# Reading an antibody interface, one substitution at a time

The surface this antibody covers is a largely helical, hydrophobic patch with charged residues at its edge. It belongs to a reverse transcriptase/retrotransposon-derived protein RNase H-like domain-containing protein from Sylvioidea, and the sequence used may be a single domain. The binder is an Fv made of heavy (HC) and light (LC) variable domains. All structures and outcomes here come from computer prediction, so real binding may differ.

Target sequence: MSPPTSKKETQAFLGAIRFWKMHIPKYNQIVSPLYLVTRKKNNFHWSPKQQQAFTQIKQEIAHAVALGPVRTGPEVKNVLYSAAGNNGLS

Starting antibody: VH: QVQLVQSGAEVKKPGSSVKVSCKTSGGRFNIYPFNWVRQAPGQGPEWMGRVIPVFNTANYAQKFQGRITITADKSTSTAYMELSSLTSEDTAIYYCARPRNIASPLTLYYWGQGTLVTVSS VL: QSVLTQPPSASGTPGQRVTISCSGSSSKIGFEGVNWYQHLPGTAPKLLMSSNDDRPSGVPARFSGSKSGTSASLAISGLRSEDEADYYCASFDLSSDAFVFGGGTKLTVL

Folding the sequences together gives this model.
Amino acid sequence: MSPPTSKKETQAFLGAIRFWKMHIPKYNQIVSPLYLVTRKKNNFHWSPKQQQAFTQIKQEIAHAVALGPVRTGPEVKNVLYSAAGNNGLS
Amino acid sequence: QVQLVQSGAEVKKPGSSVKVSCKTSGGRFNIYPFNWVRQAPGQGPEWMGRVIPVFNTANYAQKFQGRITITADKSTSTAYMELSSLTSEDTAIYYCARPRNIASPLTLYYWGQGTLVTVSS
Amino acid sequence: QSVLTQPPSASGTPGQRVTISCSGSSSKIGFEGVNWYQHLPGTAPKLLMSSNDDRPSGVPARFSGSKSGTSASLAISGLRSEDEADYYCASFDLSSDAFVFGGGTKLTVL
């Protein structure tokens, strides 16, 4: 999934991924740099902070769906790589 | 190619239950939310609920609370929707649907073919 | 659940532009916006538009969407007979954690 290129695209992304919020530890902290982009008074600006937050939240979503409630062992790693590459956030 | 294949049409009596299945082929199952939507004759679509197999969590529309159960069987890549205490108002086509990817979980992109459930005496 | 309101019908002649509205409260049309579905009876619904104005690949460019306040619109330019179908808007209601559909608009091509 490509990074947002506007406030509108950033708002749409945040609205969609909020679906996963209850499964992501520290969700608000991770996405806070993306909220700053959406504020009406700010010009749209995509800095390393936004890019890091965008990458991190995508990784956390993929991590959450790969691990599930409680899981251990090598199977967990394999599922995580598959979710990130094939059917999840690219 | 992702396909959602649903169980066949059913005829039910009032007061009974129906369980509709939705089997995924050609893609991952566990990581996607599976939604159930029905459409009665002359009516718009109605969202009933969903399950997220990896979390084994379900969420139901308020209207159906108490008589709907949505589950997932990871070993067969199959989602199920069971509706109890049927009345004639439950006569509808029942669809399962999932998003295209986990980044866009609020879209209903892949749909099953539909399962007609008829409730009559 | 709250209802998304659509006109029950719309019509136009080939080549015309038709607009179908979808209105609801701000909590019912959330940040992610409105999705549009095209439905031919006897088939499964088809996702036509997501996030108000994002058109999936394979959907003709003559379909477009917009949002203003608590209202969203689907527009069909260059109307064709094959566009005759039912059209539903849908949104995700964050307060109830549920999808909400409009009642649908039957589009007739005259």
């Amino acid at each position: 999934m490509s990074p947002p290129t506007s406030k509108k695209e950033t708002q749409a992304f945040l609205g969609a991924i909020r679906f996963w919020k209850m499964h992501i530890p520290k969700y608000n902290q991770i996405v806070s740099p993306l909220y700053l982009v959406t504020r009406k008074k700010n010009n749209f600006h995509w800095s390393p902070k936004q890019q890091q937050a965008f990458t991190q939240i995508k990784q956390e979503i993929a991590h959450a769906v790969a691990l599930g409630p409680v899981r251990t062992g090598p199977e967990v790693k394999n599922v995580l790589y598959s979710a990130a590459g094939n059917n999840g956030l690219s | 190619q992702v396909q959602l294949v649903q169980s066949g049409a059913e005829v039910k009596k009032p007061g009974s239950s129906v369980k509709v299945s939705c089997k995924t082929s050609g893609g991952r199952f566990n990581i996607y939310p599976f939604n159930w939507v029905r459409q009665a004759p002359g009516q718009g679509p109605e969202w009933m609920g969903r399950v997220i197999p990896v979390f084994n969590t379900a969420n139901y529309a308020q209207k159906f609370q108490g008589r709907i159960t949505i589950t997932a069987d990871k070993s067969t890549s199959t989602a199920y929707m069971e509706l109890s205490s049927l009345t004639s108002e439950d006569t509808a086509i029942y669809y399962c649907a999932r998003p295209r990817n986990i980044a866009s979980p609020l879209t209903l992109y892949y749909w099953g073919q539909g399962t007609l459930v008829t409730v009559s005496s | 659940q709250s209802v998304l309101t659509q006109p029950p019908s719309a019509s136009g002649t080939p080549g015309q532009r038709v607009t179908i509205s979808c209105s609801g409260s701000s909590s019912k049309i959330g940040f992610e916006g409105v999705n549009w579905y095209q439905h031919l009876p006897g088939t499964a619904p088809k996702l036509l538009m997501s996030s108000n104005d994002d058109r999936p690949s394979g959907v003709p460019a003559r379909f477009s969407g917009s949002k203003s306040g608590t209202s969203a619109s689907l527009a069909i330019s260059g109307l064709r007979s094959e566009d005759e179908a039912d059209y539903y808007c849908a949104s995700f209601d964050l307060s109830s954690d549920a999808f909400v559909f409009g009642g649908g608009t039957k589009l007739t091509v005259l």

Residues are numbered sequentially along each chain, not by an antibody scheme. Binder residues carry HC or LC, and unprefixed ones belong to the target.

In the starting model, the HC loops gather around Phe19 and Trp20 and reach Val65, while the LC meets Arg18 and Lys8. Each mutant is compared with the parent sequence, meaning the best design up to that point.

## 1. HC Ile52Phe

Q: What happens when an aromatic ring replaces this branched side chain in CDR-H2?

A: HC Ile52Phe is predicted to be harmful. The isoleucine rests against Phe19 and Trp20, and with phenylalanine the antibody can no longer be placed reliably. The ring may be too bulky to fit beside those two aromatics.

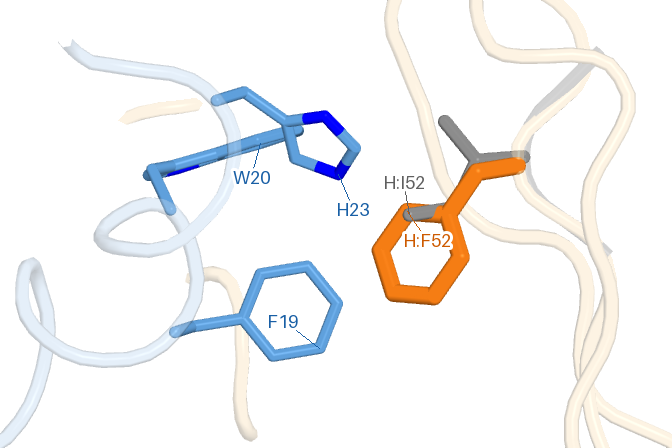
HC Ile52Phe overlaid on the parent pose near Phe19, Trp20 and His23, with the old side chain gray, the new one orange and target residues blue. The close-ups each come from a single predicted structure, whose polar contacts are dashed; the text goes by what most predictions agree on, which may be fewer bonds.

## 2. HC Ile102Val

Q: How does CDR-H3 respond to losing one methyl group?

A: HC Ile102Val comes out behind in the prediction. The isoleucine touches Trp20, Gly88 and Leu89, and its backbone hydrogen bonds to Trp20. The mutant's binding position is uncertain. Valine offers the same backbone groups, so its shorter reach is the likelier cause.

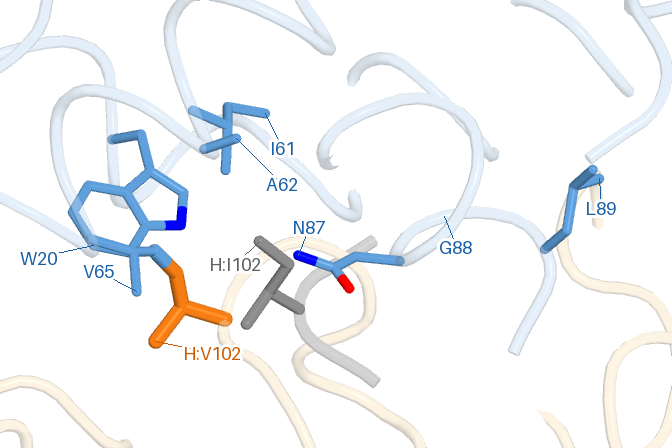
HC Ile102Val with Trp20, Val65, Gly88 and Leu89.

## 3. HC Pro105Val

Q: Can valine stand in for this CDR-H3 proline?

A: The prediction puts HC Pro105Val behind the parent sequence. Proline lies against Ala16, Phe19 and Trp20, whereas the mutant yields no dependable complex. Both residues are nonpolar, but proline's ring also restrains the backbone and may hold the loop in shape.

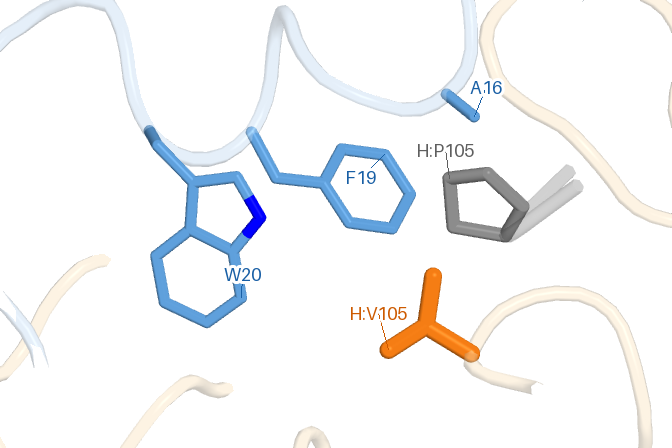
HC Pro105Val with Ala16, Phe19 and Trp20.

## 4. HC Ile102Thr

Q: What does a hydroxyl group do at this CDR-H3 position?

A: HC Ile102Thr is predicted to be harmful. No clear arrangement emerges to replace the isoleucine's contacts with Trp20, Gly88 and Leu89. Threonine keeps the branching but is shorter and more polar, which probably suits these nonpolar neighbours poorly.

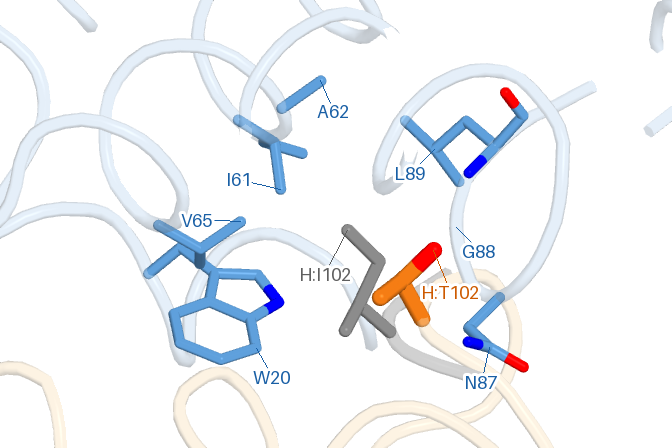
HC Ile102Thr overlaid on the parent pose near Trp20, Val65, Gly88 and Leu89.

## 5. HC Ile102Arg

Q: How does a long, charged side chain fare at the same position?

A: HC Ile102Arg comes out behind in the prediction, and its placement on the target is unresolved. Arginine has ample length but would bring a charge to where isoleucine meets Trp20 and Leu89. Together with valine and threonine, it suggests that both size and hydrophobicity matter here.

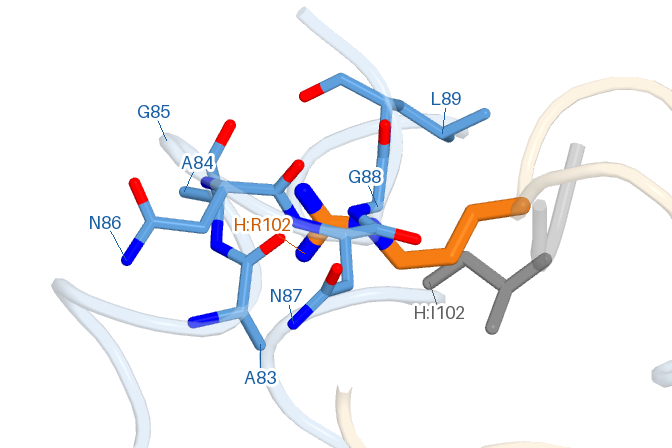
HC Ile102Arg overlaid on the parent pose near Asn87, Gly88 and Leu89.

## 6. LC Glu32Tyr

Q: What follows from exchanging an acid for an aromatic residue in CDR-L1?

A: LC Glu32Tyr is predicted to be helpful and joins the parent sequence. Glutamate only grazes Ala12 and Gly15, while tyrosine settles against Gly15 and Ala16. These small residues leave an exposed stretch of helix with no positive partner for a carboxylate, so an uncharged side chain plausibly covers it better.

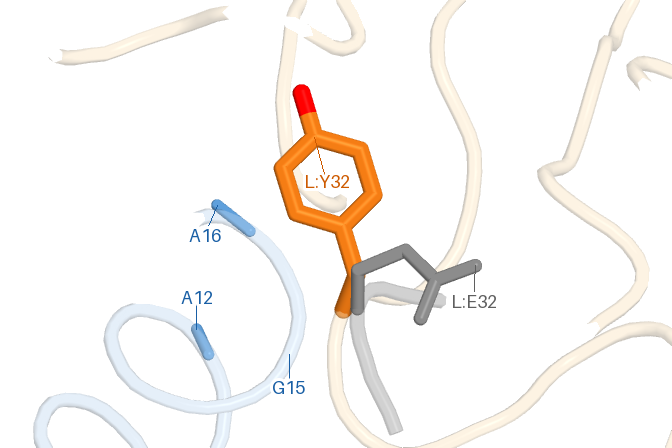
LC Glu32Tyr with Ala12, Gly15 and Ala16.

## 7. LC Phe31Leu

Q: Can leucine take the place of the neighbouring CDR-L1 phenylalanine?

A: LC Phe31Leu falls far behind in the prediction. In the current parent sequence the ring leans on Gln11, and with leucine the model finds no convincing fit. Hydrophobicity alone seems insufficient, and the ring's broad, flat face may be what counts.

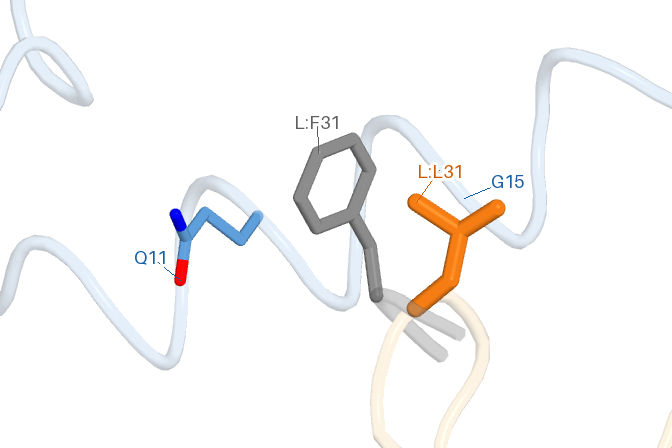
LC Phe31Leu overlaid on the parent pose near Gln11 and Gly15.

## 8. LC Tyr32Val

Q: What if the new CDR-L1 tyrosine shrinks to valine?

A: LC Tyr32Val is predicted to be harmless, finishing about level, and tyrosine stays. Valine keeps the contact with Gly15 and gives up Ala16, while LC Phe31 now reaches Gly15 too. The earlier gain may therefore owe more to replacing glutamate with an uncharged contact than to the ring itself.

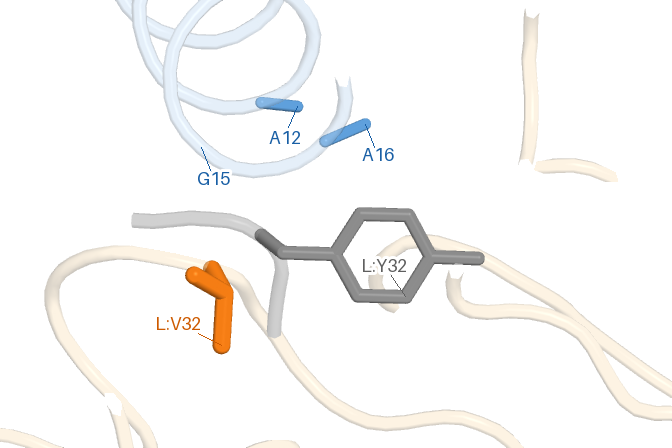
LC Tyr32Val with Ala12, Gly15 and Ala16.

## 9. HC Ile52Tyr

Q: How does tyrosine compare with isoleucine in CDR-H2?

A: HC Ile52Tyr is predicted to be very harmful. The isoleucine's fit against Phe19 and Trp20 gives way to an uncertain complex. As with phenylalanine, crowding is a reasonable explanation, and the hydroxyl may be an added burden in nonpolar surroundings.

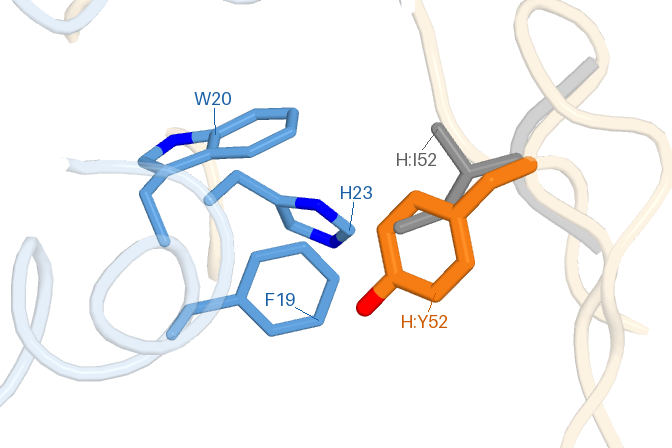
HC Ile52Tyr overlaid on the parent pose near Phe19, Trp20 and His23.

## 10. LC Leu94Ala

Q: What is the effect of trimming this CDR-L3 side chain to a methyl group?

A: LC Leu94Ala comes out behind in the prediction. Leucine lies against Arg18, and the alanine mutant has no trustworthy placement. Arginine's charged tip sits on a hydrocarbon stem, which leucine can cover but alanine probably cannot reach.

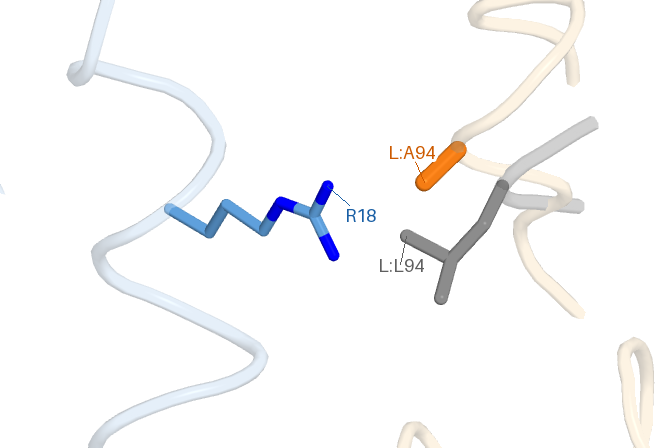
LC Leu94Ala with Arg18.

## 11. HC Ile31Ala

Q: What does a similar trim do in CDR-H1?

A: HC Ile31Ala comes out ahead in the prediction and is carried forward. Isoleucine and alanine both touch Val65, so the contacts do not explain the gain. They do suggest that a methyl group is enough to meet the target here.

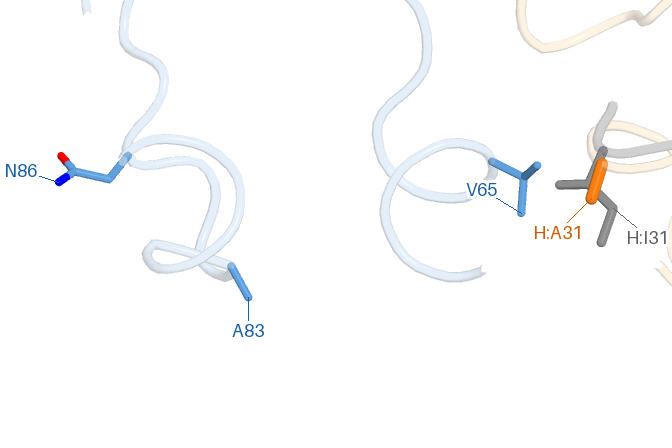
HC Ile31Ala with Val65, Ala83 and Asn86.

## 12. HC Ala103Tyr

Q: What happens when this CDR-H3 alanine grows into tyrosine?

A: HC Ala103Tyr is predicted to be very helpful and enters the parent sequence. By this stage the alanine touches only Met1. Tyrosine keeps that contact, extends to Lys58 and Ile61, and hydrogen bonds to the backbone of Lys58. Next door, HC Ile102 trades its packing against Trp20 for Val65, though its backbone hydrogen bond to Trp20 remains. The tyrosine seems to fill unused space, pairing nonpolar contact with a polar anchor.

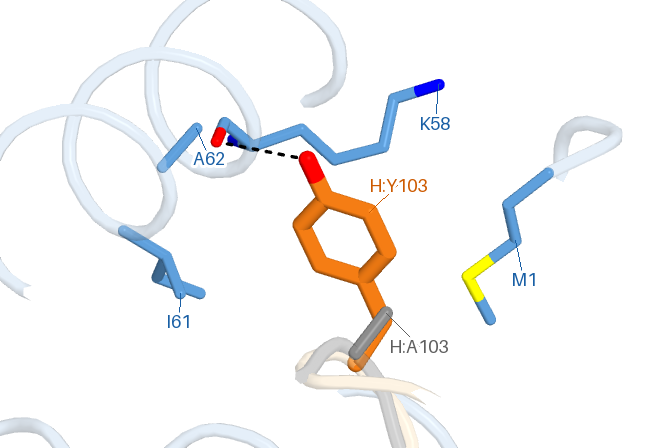
HC Ala103Tyr with Met1, Lys58, Ile61 and Ala62.

## 13. LC Leu94Ile

Q: Does the position of the branch matter in this CDR-L3 side chain?

A: LC Leu94Ile makes little predicted difference, so leucine is retained. Isoleucine also rests against Arg18, although LC Phe31 loses touch with Gln11. Given the alanine result, enough nonpolar bulk appears to matter more than exact shape.

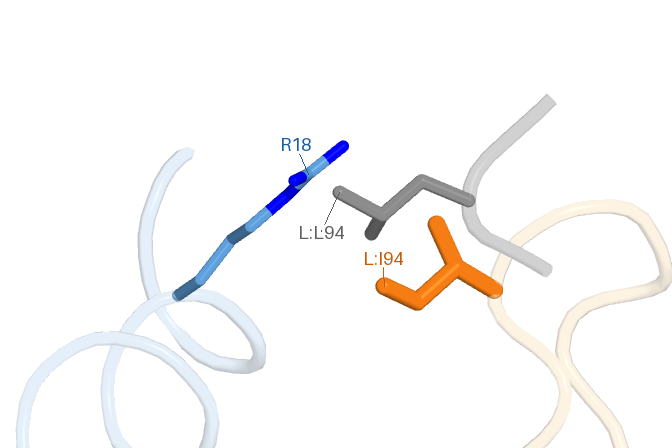
LC Leu94Ile with Arg18.

## 14. HC Tyr103Ser

Q: Can serine do the work of the new CDR-H3 tyrosine?

A: HC Tyr103Ser lands far behind in the prediction, with no well-defined complex. Tyrosine spans Met1, Lys58 and Ile61. Serine also has a hydroxyl, but it lacks the ring's surface and is probably too short to reach the Lys58 backbone.

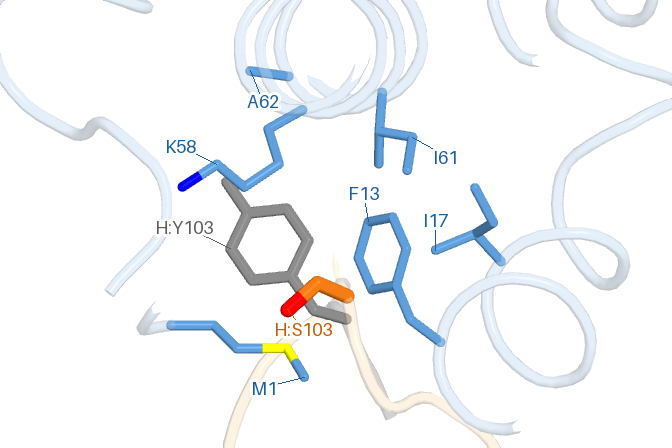
HC Tyr103Ser with Met1, Lys58 and Ile61.

## 15. HC Tyr103Arg

Q: How does arginine fare in place of that tyrosine?

A: HC Tyr103Arg is predicted to be very harmful. The model cannot settle on a fit to replace the tyrosine's contacts with Met1, Lys58 and Ile61. Arginine is long and can donate hydrogen bonds, but it is flexible and would put a positive charge near Lys58. Reach alone does not appear sufficient.

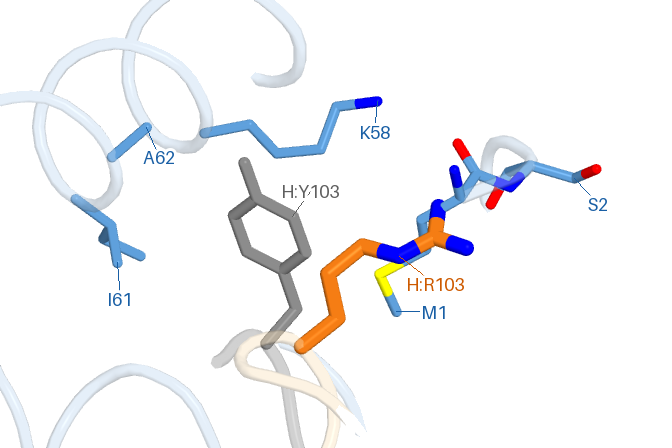
HC Tyr103Arg overlaid on the parent pose near Met1, Lys58 and Ile61.

## 16. HC Phe55Ile

Q: What comes of replacing this CDR-H2 ring with a branched side chain?

A: The prediction places HC Phe55Ile far behind. Phenylalanine nestles among Trp20, His23, Ala64, Val65, Gly68 and Pro69, while the mutant's position is left in doubt. The ring bridges separate stretches of the target, a span that isoleucine probably cannot cover.

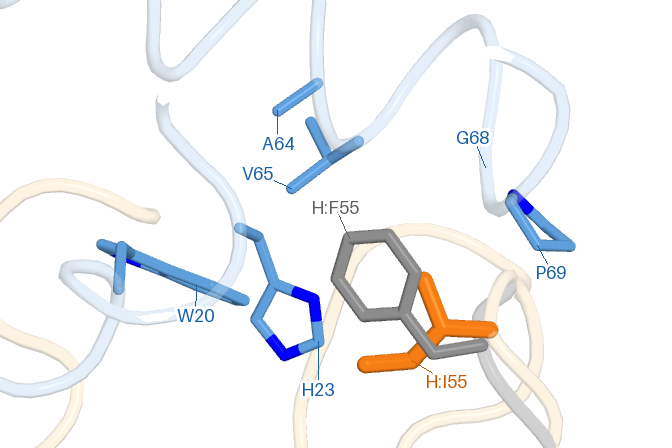
HC Phe55Ile overlaid on the parent pose near Trp20, His23, Ala64, Val65, Gly68 and Pro69.

## 17. HC Pro105Val

Q: How does this CDR-H3 substitution behave in the updated parent sequence?

A: HC Pro105Val again comes out behind in the prediction. This time valine is seen touching Ala16, Phe19 and Trp20, just as proline does, but the antibody shifts. HC Leu106 loses Phe19, and LC Tyr32 loses Ala16. This supports the idea that proline helps position its neighbours.

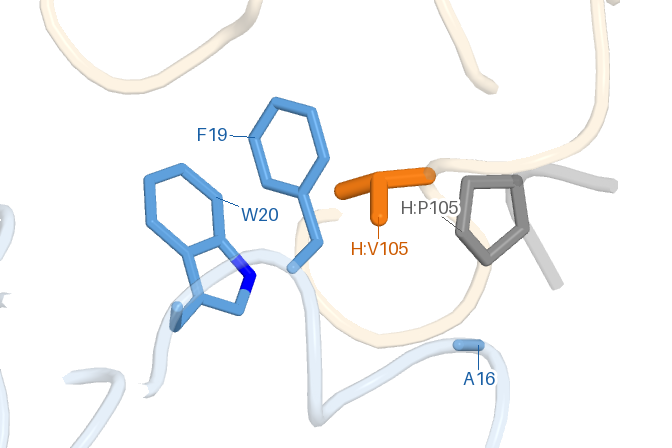
HC Pro105Val beside Ala16, Phe19 and Trp20.

## The resulting design

The best design is the mutant from step 12, LC Glu32Tyr + HC Ile31Ala + HC Ala103Tyr. It comes out far ahead of the starting antibody in the prediction, and its interface is modelled with confidence.

Final antibody: VH: QVQLVQSGAEVKKPGSSVKVSCKTSGGRFNAYPFNWVRQAPGQGPEWMGRVIPVFNTANYAQKFQGRITITADKSTSTAYMELSSLTSEDTAIYYCARPRNIYSPLTLYYWGQGTLVTVSS VL: QSVLTQPPSASGTPGQRVTISCSGSSSKIGFYGVNWYQHLPGTAPKLLMSSNDDRPSGVPARFSGSKSGTSASLAISGLRSEDEADYYCASFDLSSDAFVFGGGTKLTVL

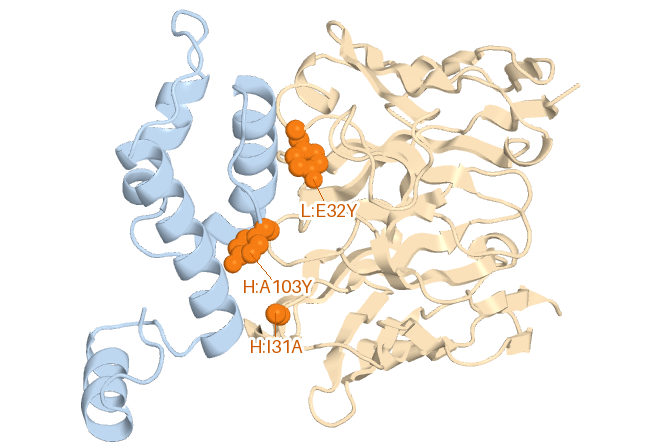
The whole final complex, with the target pale blue, the binder pale orange and side chains that differ from the start as orange spheres.

## What this target wants from a binder

The predictions favor close-fitting nonpolar residues around Phe19 and Trp20: isoleucine at HC 52, proline at HC 105, and phenylalanine at HC 55 bridging toward Val65 and Pro69. They also favor isoleucine at HC 102 and tyrosine at HC 103, which reaches Met1, Ile61 and the Lys58 backbone. Alanine is preferred to isoleucine at HC 31.

On the LC side, they favor phenylalanine at LC 31, an uncharged tyrosine or valine at LC 32 over Gly15, and leucine or isoleucine at LC 94 against Arg18. HC Pro33, HC Arg50, HC Val54, HC Leu106 and the salt bridge from LC Asp53 to Lys8 also contribute contacts, but these positions are untested.

The choices predicted to be worth avoiding are aromatic rings at HC 52, valine at HC 105, and shorter or charged residues at HC 102 and HC 103. The same goes for aliphatic stand-ins for the rings at HC 55 and LC 31, glutamate at LC 32, and alanine at LC 94.